A phenylalanine sits in a loop of the target, right beside a second one, and offers a binder its flat, greasy ring. The target is a gammaproteobacterial protein containing a bacteriophage T5 Orf172 DNA-binding domain, and the binder is an 84-residue helical miniprotein. Every structure and binding outcome here is computed, not measured.

Target sequence: MVNTAQPTSIADIAYGNVYVMTHSFFSDVIKIGCTPNDPIQHAMTLSANTIGDYTLVFSLQCKNPCNVKKQIRQYLHAKAYVNEFYQVPAEVAERLLKREALRIPMLIDV

Starting binder: MSIDEKAENAFKKVKEKPSNPEIKKAQVAIAKILIELSKSKKKKEAKEIYKRYKLKLIELADKDDDDSKDNIDFFDIFFKRYIQ

Backbone model:
């Protein structure tokens, strides 16, 4: 049967990755996102057929990674530069990701 | 060829046969045009091209294709940084 203890169907709230990336054109802006896929492969996919390159700085495998992304967006709202791109140091984003992952149970990954 | 003609040519294949690879090629081509205009200090023209083709890119973005959405966000950052 489906692994949903509640409306956590595999389609949308599946186990995956939340990540921080940089782009070669912008030294002071980071992208925070989520993906069900391997984050290194995701960076390569995002870089394909675009100008410049995305580079993975940090990623964390967790339950409901897109919810983690949304919660971090609320903390960084005043620092949002464009949508999911933020004008903050990558180290700050990394700490926020680690903090939010500890608040959200990682029953599968731990 | 004029900048307007280059921009329209970038979307010619997409109009004929929409597909994710062709949409991505058009996004890259428009980004290159914006860079060229910015380097030539033609910011008014770049702003016009950005507004026109951002709307077209949004119309073409598949909500199931995060890459297209990310490329639109890239245009917004590029506009803020280089076009203003």

At the start, the binder's helix 4 lays Phe74 and Ile77 against a patch around target Phe25, Phe26 and Phe85, flanked by salt bridges from binder Asp70 and Arg81. Helix 2 rests on target Asn49, Thr50 and Ile51. Each round edits the binder and is compared with the template, the best design so far.

## Round 1

Q: What do Phe74→His and Asp76→Trp do in helix 4?

A: Predicted affinity falls. In the template, Phe74 nestles against target His23, Phe25, Phe26 and Ile51, while Asp76 touches target Val82. The variant cannot be placed reliably. Polar histidine may suit the greasy patch poorly, but the bulky tryptophan could also be responsible.

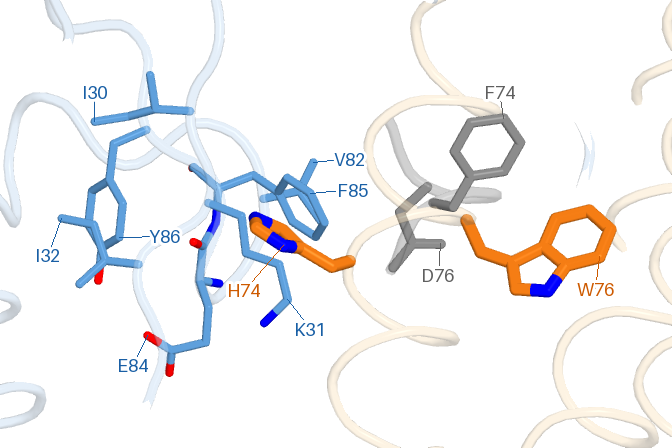
Phe74→His and Asp76→Trp overlaid on the template's pose near target Lys31, Val82 and Phe85, with old side chains gray, new ones orange and target residues blue. These views use one predicted model apiece and draw its polar contacts as dashes; the text follows the consensus of the predictions, so the two can differ.

## Round 2

Q: How does the binder fare with Lys24→Leu in helix 2 and Asp73→Ser in helix 4?

A: It scores below the template. Lys24 only grazes target Asn49, whereas Asp73 hydrogen-bonds to target Asn83 and lies against Phe85. Serine may be too short to do the same, but with no dependable pose the cause stays open.

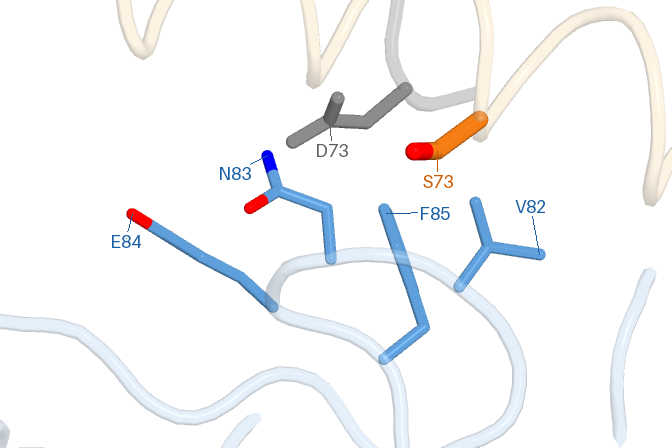
Asp73→Ser beside target Val82, Asn83 and Phe85.

## Round 3

Q: What about Lys24→Arg, Asp70→Asn and Asp73→Glu?

A: The combination is expected to hurt. Asparagine removes the charge that pairs Asp70 with target Lys31, and glutamate lengthens the side chain that meets target Asn83. The variant's placement is uncertain, so no single edit can be blamed.

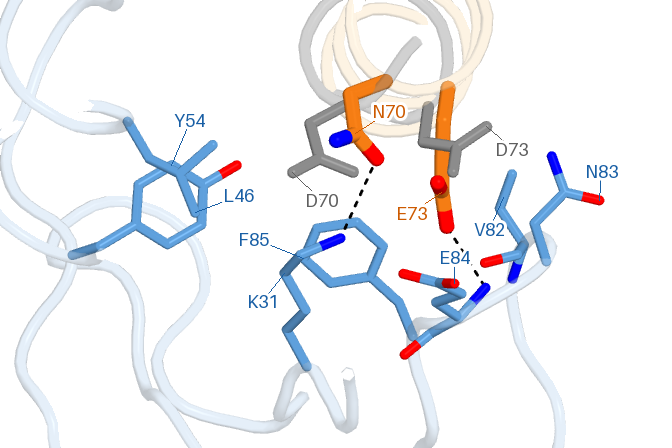
Asp70→Asn and Asp73→Glu near target Lys31, Tyr54 and Asn83.

## Round 4

Q: Where do Phe74→Met, Ile77→Asn and Tyr82→Phe, all in helix 4, leave the design?

A: Below the template in predicted affinity, and without a trustworthy pose. Binder Tyr82 merely brushes the target, but Ile77 sits against target Phe26, Tyr81, Val82 and Phe85. A polar amide among those side chains is a plausible liability, though methionine also alters the neighbouring packing.

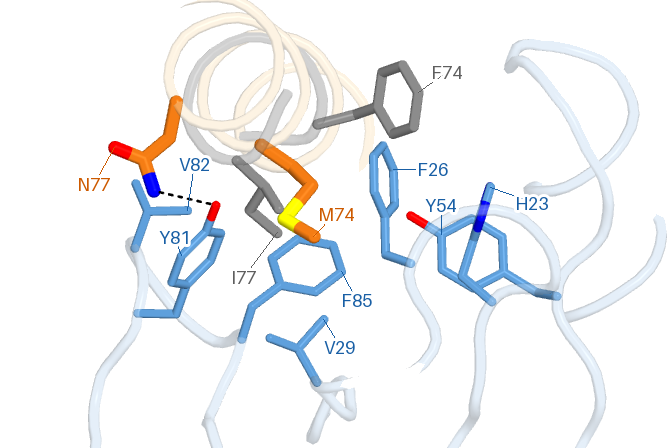
Phe74→Met and Ile77→Asn near target His23, Phe26 and Phe85.

## Round 5

Q: Suppose the same helix takes Phe74→Pro, Ile77→His and Arg81→Leu?

A: Predicted affinity falls, and no clear binding mode emerges. Proline tends to break helices, and histidine brings polarity to a hydrophobic contact. Leucine can make neither Arg81's salt bridge to target Asp28 nor its hydrogen bond to target Tyr81. Any of these could matter.

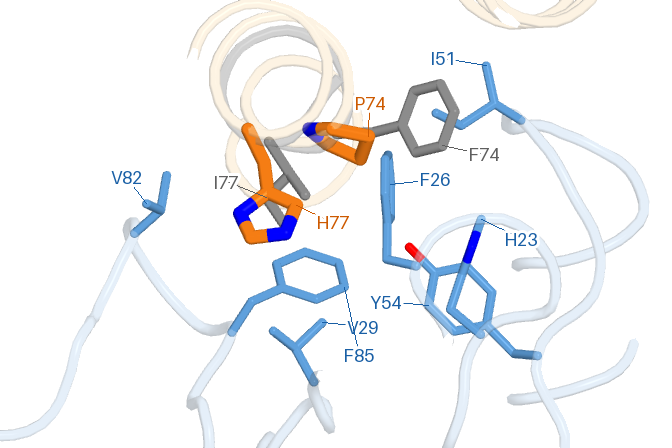
Phe74→Pro and Ile77→His near target Phe26, Ile51 and Phe85.

## Round 6

Q: What does Phe74→Trp do alone?

A: It is expected to hurt, and here the cause is isolated. No convincing pose replaces the one with Phe74 against target His23, Phe25, Phe26 and Ile51. Tryptophan is also aromatic, so the likely trouble is fitting its larger ring system into that space.

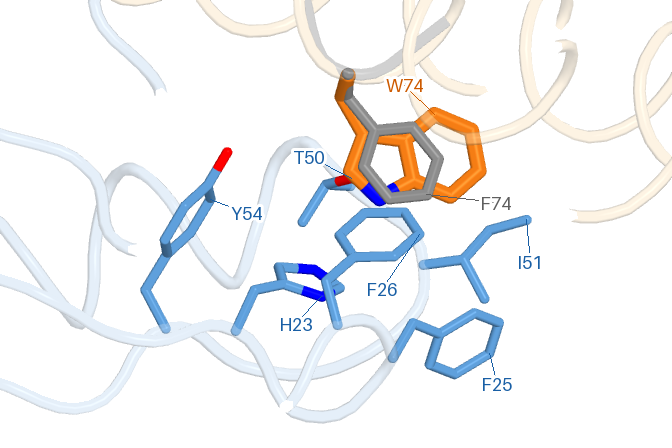
Phe74→Trp beside target His23, Phe25, Phe26 and Ile51.

## Round 7

Q: How do Asp70→Asn and Lys80→Leu compare, both in helix 4?

A: They score level with the template, which stays. Asn70 trades the salt bridge for hydrogen bonds to target Lys31 and Tyr54, and touches Leu46. Leu80 loses lysine's hydrogen bond to the target Tyr81 backbone and hardly reaches the surface. Gains and losses may cancel, and Asn70 looks a less likely culprit for round 3.

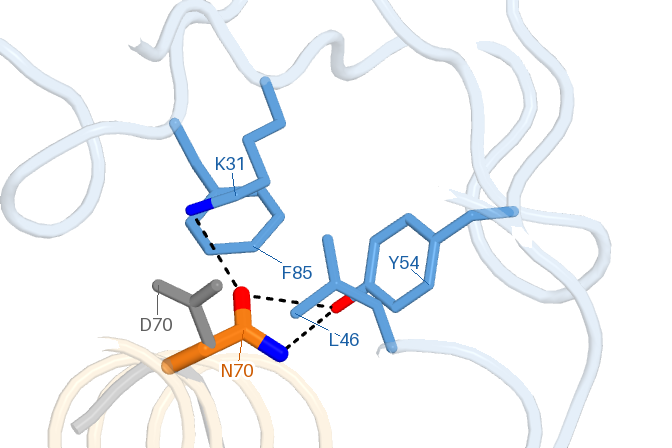
Asp70→Asn near target Lys31, Leu46 and Tyr54.

## Round 8

Q: What follows from Asp73→Ala, Ile77→Leu and Arg81→Lys?

A: Predicted affinity holds about steady, and the edits are not kept. Ala73 gives up target Asn83 but still touches Phe85. Leu77 exchanges target Phe85 for Val29, and Lys81 retains the bridge to target Asp28 while losing Tyr81. Preserving hydrophobicity at 77 and positive charge at 81 seems enough here, and the bond to Asn83 appears dispensable.

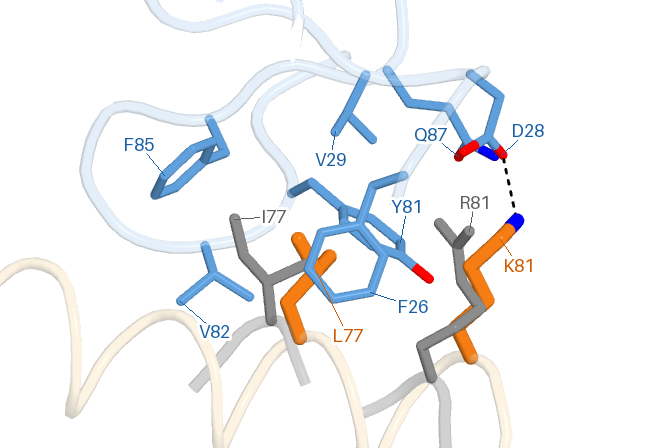
Ile77→Leu and Arg81→Lys near target Phe26, Asp28 and Val29.

## Round 9

Q: And two hydrophobic replacements, Asp76→Met and Arg81→Phe?

A: This variant scores below the template and has no reliable pose. Asp76 only leans on target Val82, but phenylalanine at 81 cannot pair with target Asp28. Both variants lacking that positive charge fare worse, which suggests it matters, although neither tests it alone.

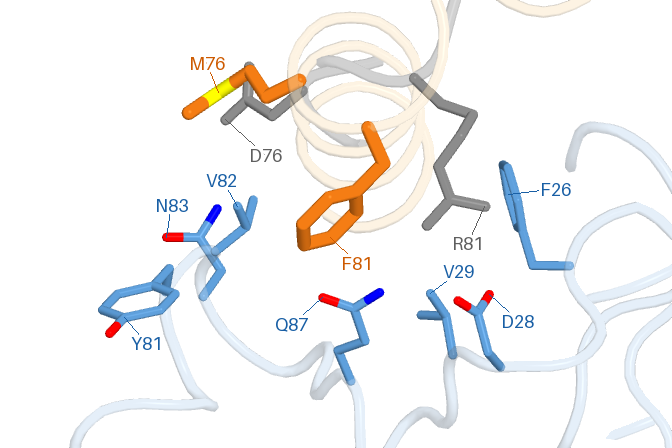
Asp76→Met and Arg81→Phe near target Asp28, Tyr81 and Val82.

## Round 10

Q: What happens with Gln27→Leu in helix 2 and Phe74→Val in helix 4?

A: Predicted affinity rises, and this becomes the template. Gln27 has no lasting contact, whereas Leu27 reaches target Ile51. Val74 keeps target His23, Phe26 and Ile51 but lets go of Phe25. Binder Asn20 and Lys24 gain contacts along target Ser47 to Thr50, while Ala31 leaves Ile51. A compact side chain at 74 may let the helices settle differently, but the credit belongs to the pair.

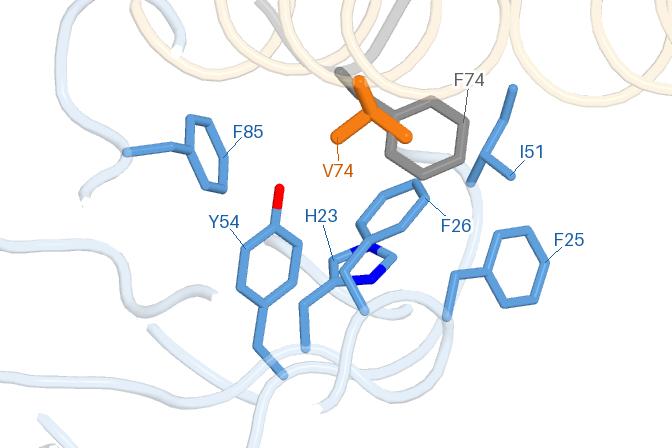
Phe74→Val near target His23, Phe25, Phe26 and Ile51.

## Round 11

Q: What is the effect of Lys42→Ser, in a binder loop?

A: It scores far above the template and is carried forward. Neither side chain holds a contact with the target, so local contacts do not explain the gain. The modelled pose shifts: helix 1 residues Lys6 and Ala10 now meet target Phe25, with Lys6 hydrogen-bonding to its backbone, while Asn20 and Lys24 lose their new contacts. The effect is presumably indirect.

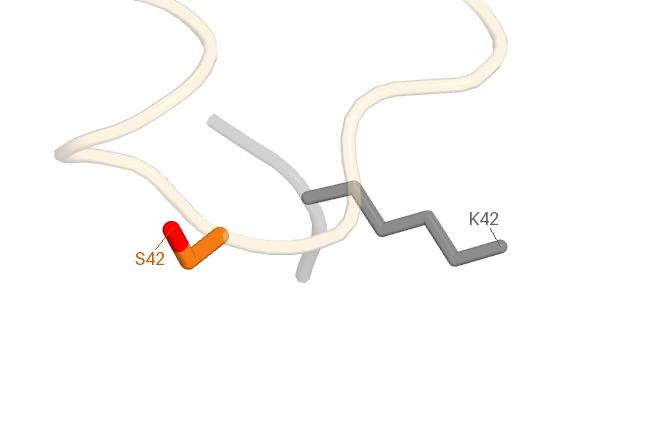
Lys42→Ser with the old binder overlaid on the new pose and no target residue near enough to draw.

## Round 12

Q: How does Leu34→Arg in helix 2 turn out?

A: Predicted affinity falls sharply. In the current template, Leu34 lies against target Phe25 and Ile51. Arg34 keeps neither contact, and binder Ser19 also slips off target Ala48. These hydrophobic partners probably offer nothing to compensate for burying a charge.

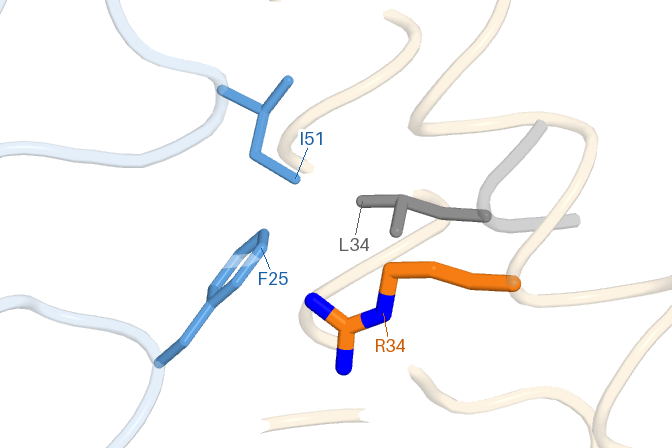
Leu34→Arg beside target Phe25 and Ile51.

## Round 13

Q: What of Leu34→Val together with Asp70→Arg and Asp73→Asn?

A: They are expected to hurt badly, and the pose becomes uncertain. Valine may fall short of target Phe25 and Ile51. Arginine puts a positive charge where Asp70 pairs with target Lys31 and hydrogen-bonds to Tyr54, and Asn73 alters the partner of target Asn83. Repulsion is a reasonable suspect, but is not isolated.

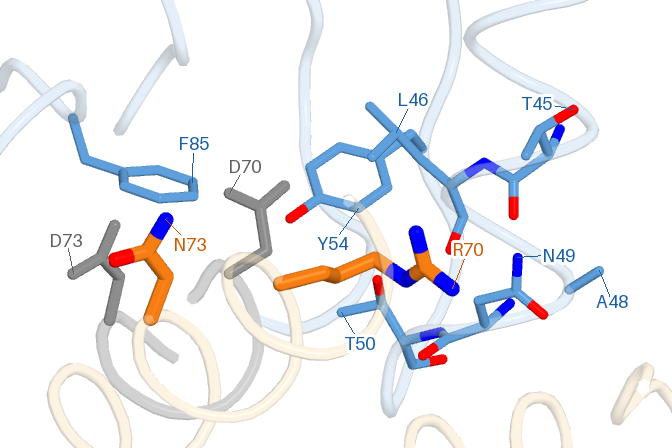
Asp70→Arg and Asp73→Asn overlaid on the template's pose near target Leu46, Tyr54 and Phe85.

## Round 14

Q: What comes of Lys17→Gln, in the loop before helix 2, with Leu27→Ser?

A: The pair scores far below the template. Lys17 hydrogen-bonds to the backbone of target Ser47, Thr50 and Gly52 and forms a salt bridge with Asp53, while Leu27 now rests on target Asn49 and Thr50. Neither replacement holds any contact, and binder Pro18 and Ser19 release target Ala48. This edge of the interface seems to come loose, through either edit or both.

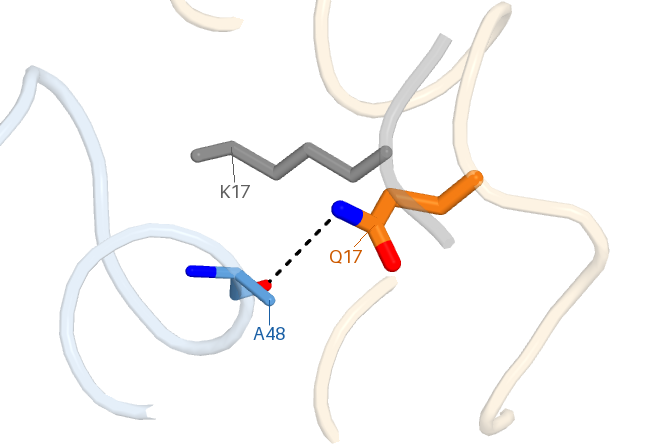
Lys17→Gln near target Ala48, with the old binder overlaid on the new pose.

## Round 15

Q: How does Ile23→Leu in helix 2 compare?

A: Predicted affinity falls. Both isomers touch target Asn49, but binder Ser19 stops resting on target Ala48, while Asp70 gains packing with target Tyr54. The different branching may nudge the nearby loop, though the contacts explain little.

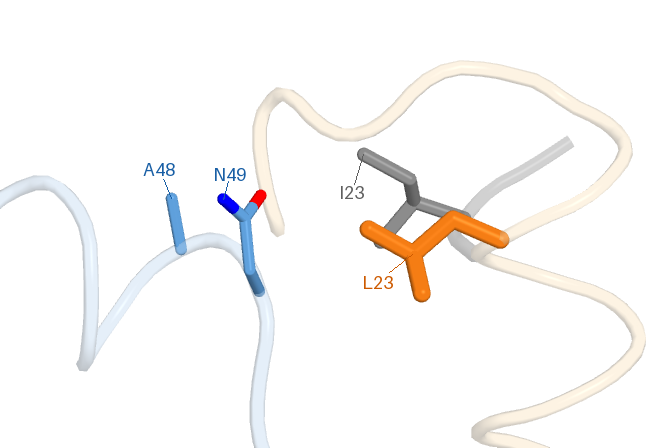
Ile23→Leu beside target Ala48 and Asn49.

## Round 16

Q: What do Lys17→Arg, Asp66→His and Asp76→Ala do together?

A: They bring a large fall in predicted affinity. Arg17 keeps target Ser47, Thr50 and Asp53 but misses Gly52, and it touches Ala48 as binder Pro18 and Ser19 lose that residue. In helix 4, His66 leaves target Ile10, Ala76 leaves target Val82, and Asp70 comes near the like charge of target Glu84. Arginine's broad tip may fit less well than lysine's, but the losses are spread widely.

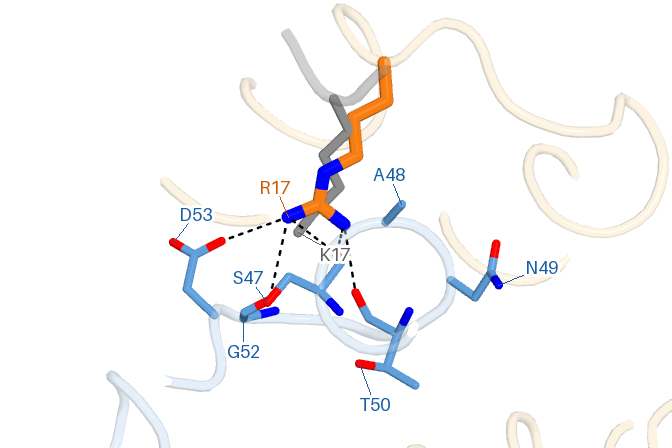
Lys17→Arg near target Ser47, Thr50, Gly52 and Asp53.

## Round 17

Q: What about Ala7→Val in helix 1, with Asp66→Glu and Asp73→Thr?

A: The set is expected to help, and it becomes the template. Val7 reaches target Phe25, which alanine does not, and binder Ile3 joins it, although Lys6 loses its hydrogen bond there and Phe78 its contact. Thr73 preserves aspartate's contacts with target Val82, Asn83 and Phe85, including the hydrogen bond. Glu66 leaves target Ile10 and sits near Glu84, a possible repulsion. Helix 1 packing may drive the gain, but no edit is tested alone.

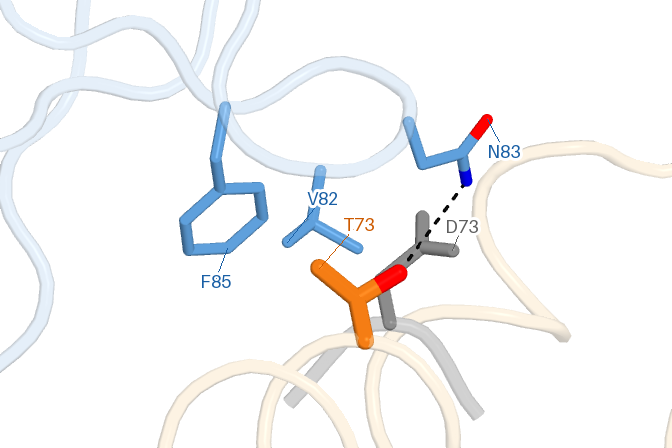
Asp73→Thr beside target Val82, Asn83 and Phe85.

## The resulting design

The round 17 design is the overall best, with a confidently modelled interface and predicted affinity far above the start. It carries Ala7→Val, Gln27→Leu, Lys42→Ser, Asp66→Glu, Asp73→Thr and Phe74→Val.

Final binder: MSIDEKVENAFKKVKEKPSNPEIKKALVAIAKILIELSKSKSKKEAKEIYKRYKLKLIELADKDDEDSKDNITVFDIFFKRYIQ

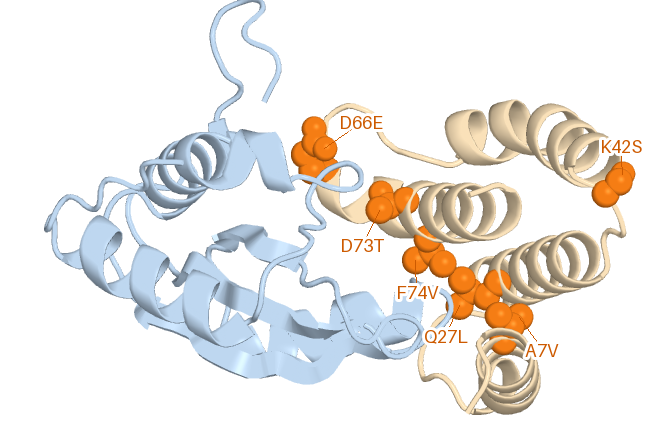
The whole final complex, with the target pale blue, the binder pale orange and side chains that differ from the start as orange spheres.

## What this target wants

The predictions favor hydrophobic cover for target Phe25, Phe26, Ile51 and Phe85. Binder Ile3, Val7 and Ala10 gather on Phe25, and Ile30 and Leu34 on Ile51. Compact Val74 and an isoleucine or leucine at 77 fill the centre, while Ile23 and Leu27 rest along target Asn49 and Thr50.

Around that core, they favor matched polar groups: Lys17 for the target's loop backbone and Asp53, Ser19 for the Ala48 backbone, Asp67 and Asp70 for Lys31, Asn71 for the Asn49 and Ile51 backbone, and a positive charge at 81 for Asp28. Threonine suits position 73, and Ser42 is favored despite lying outside the interface.

The clearest things to avoid are tryptophan at 74, arginine at 34 and leucine at 23. On the weaker evidence of combined edits, the predictions also disfavor polar residues at 77, a positive charge at 70, an uncharged 81 and replacing Lys17.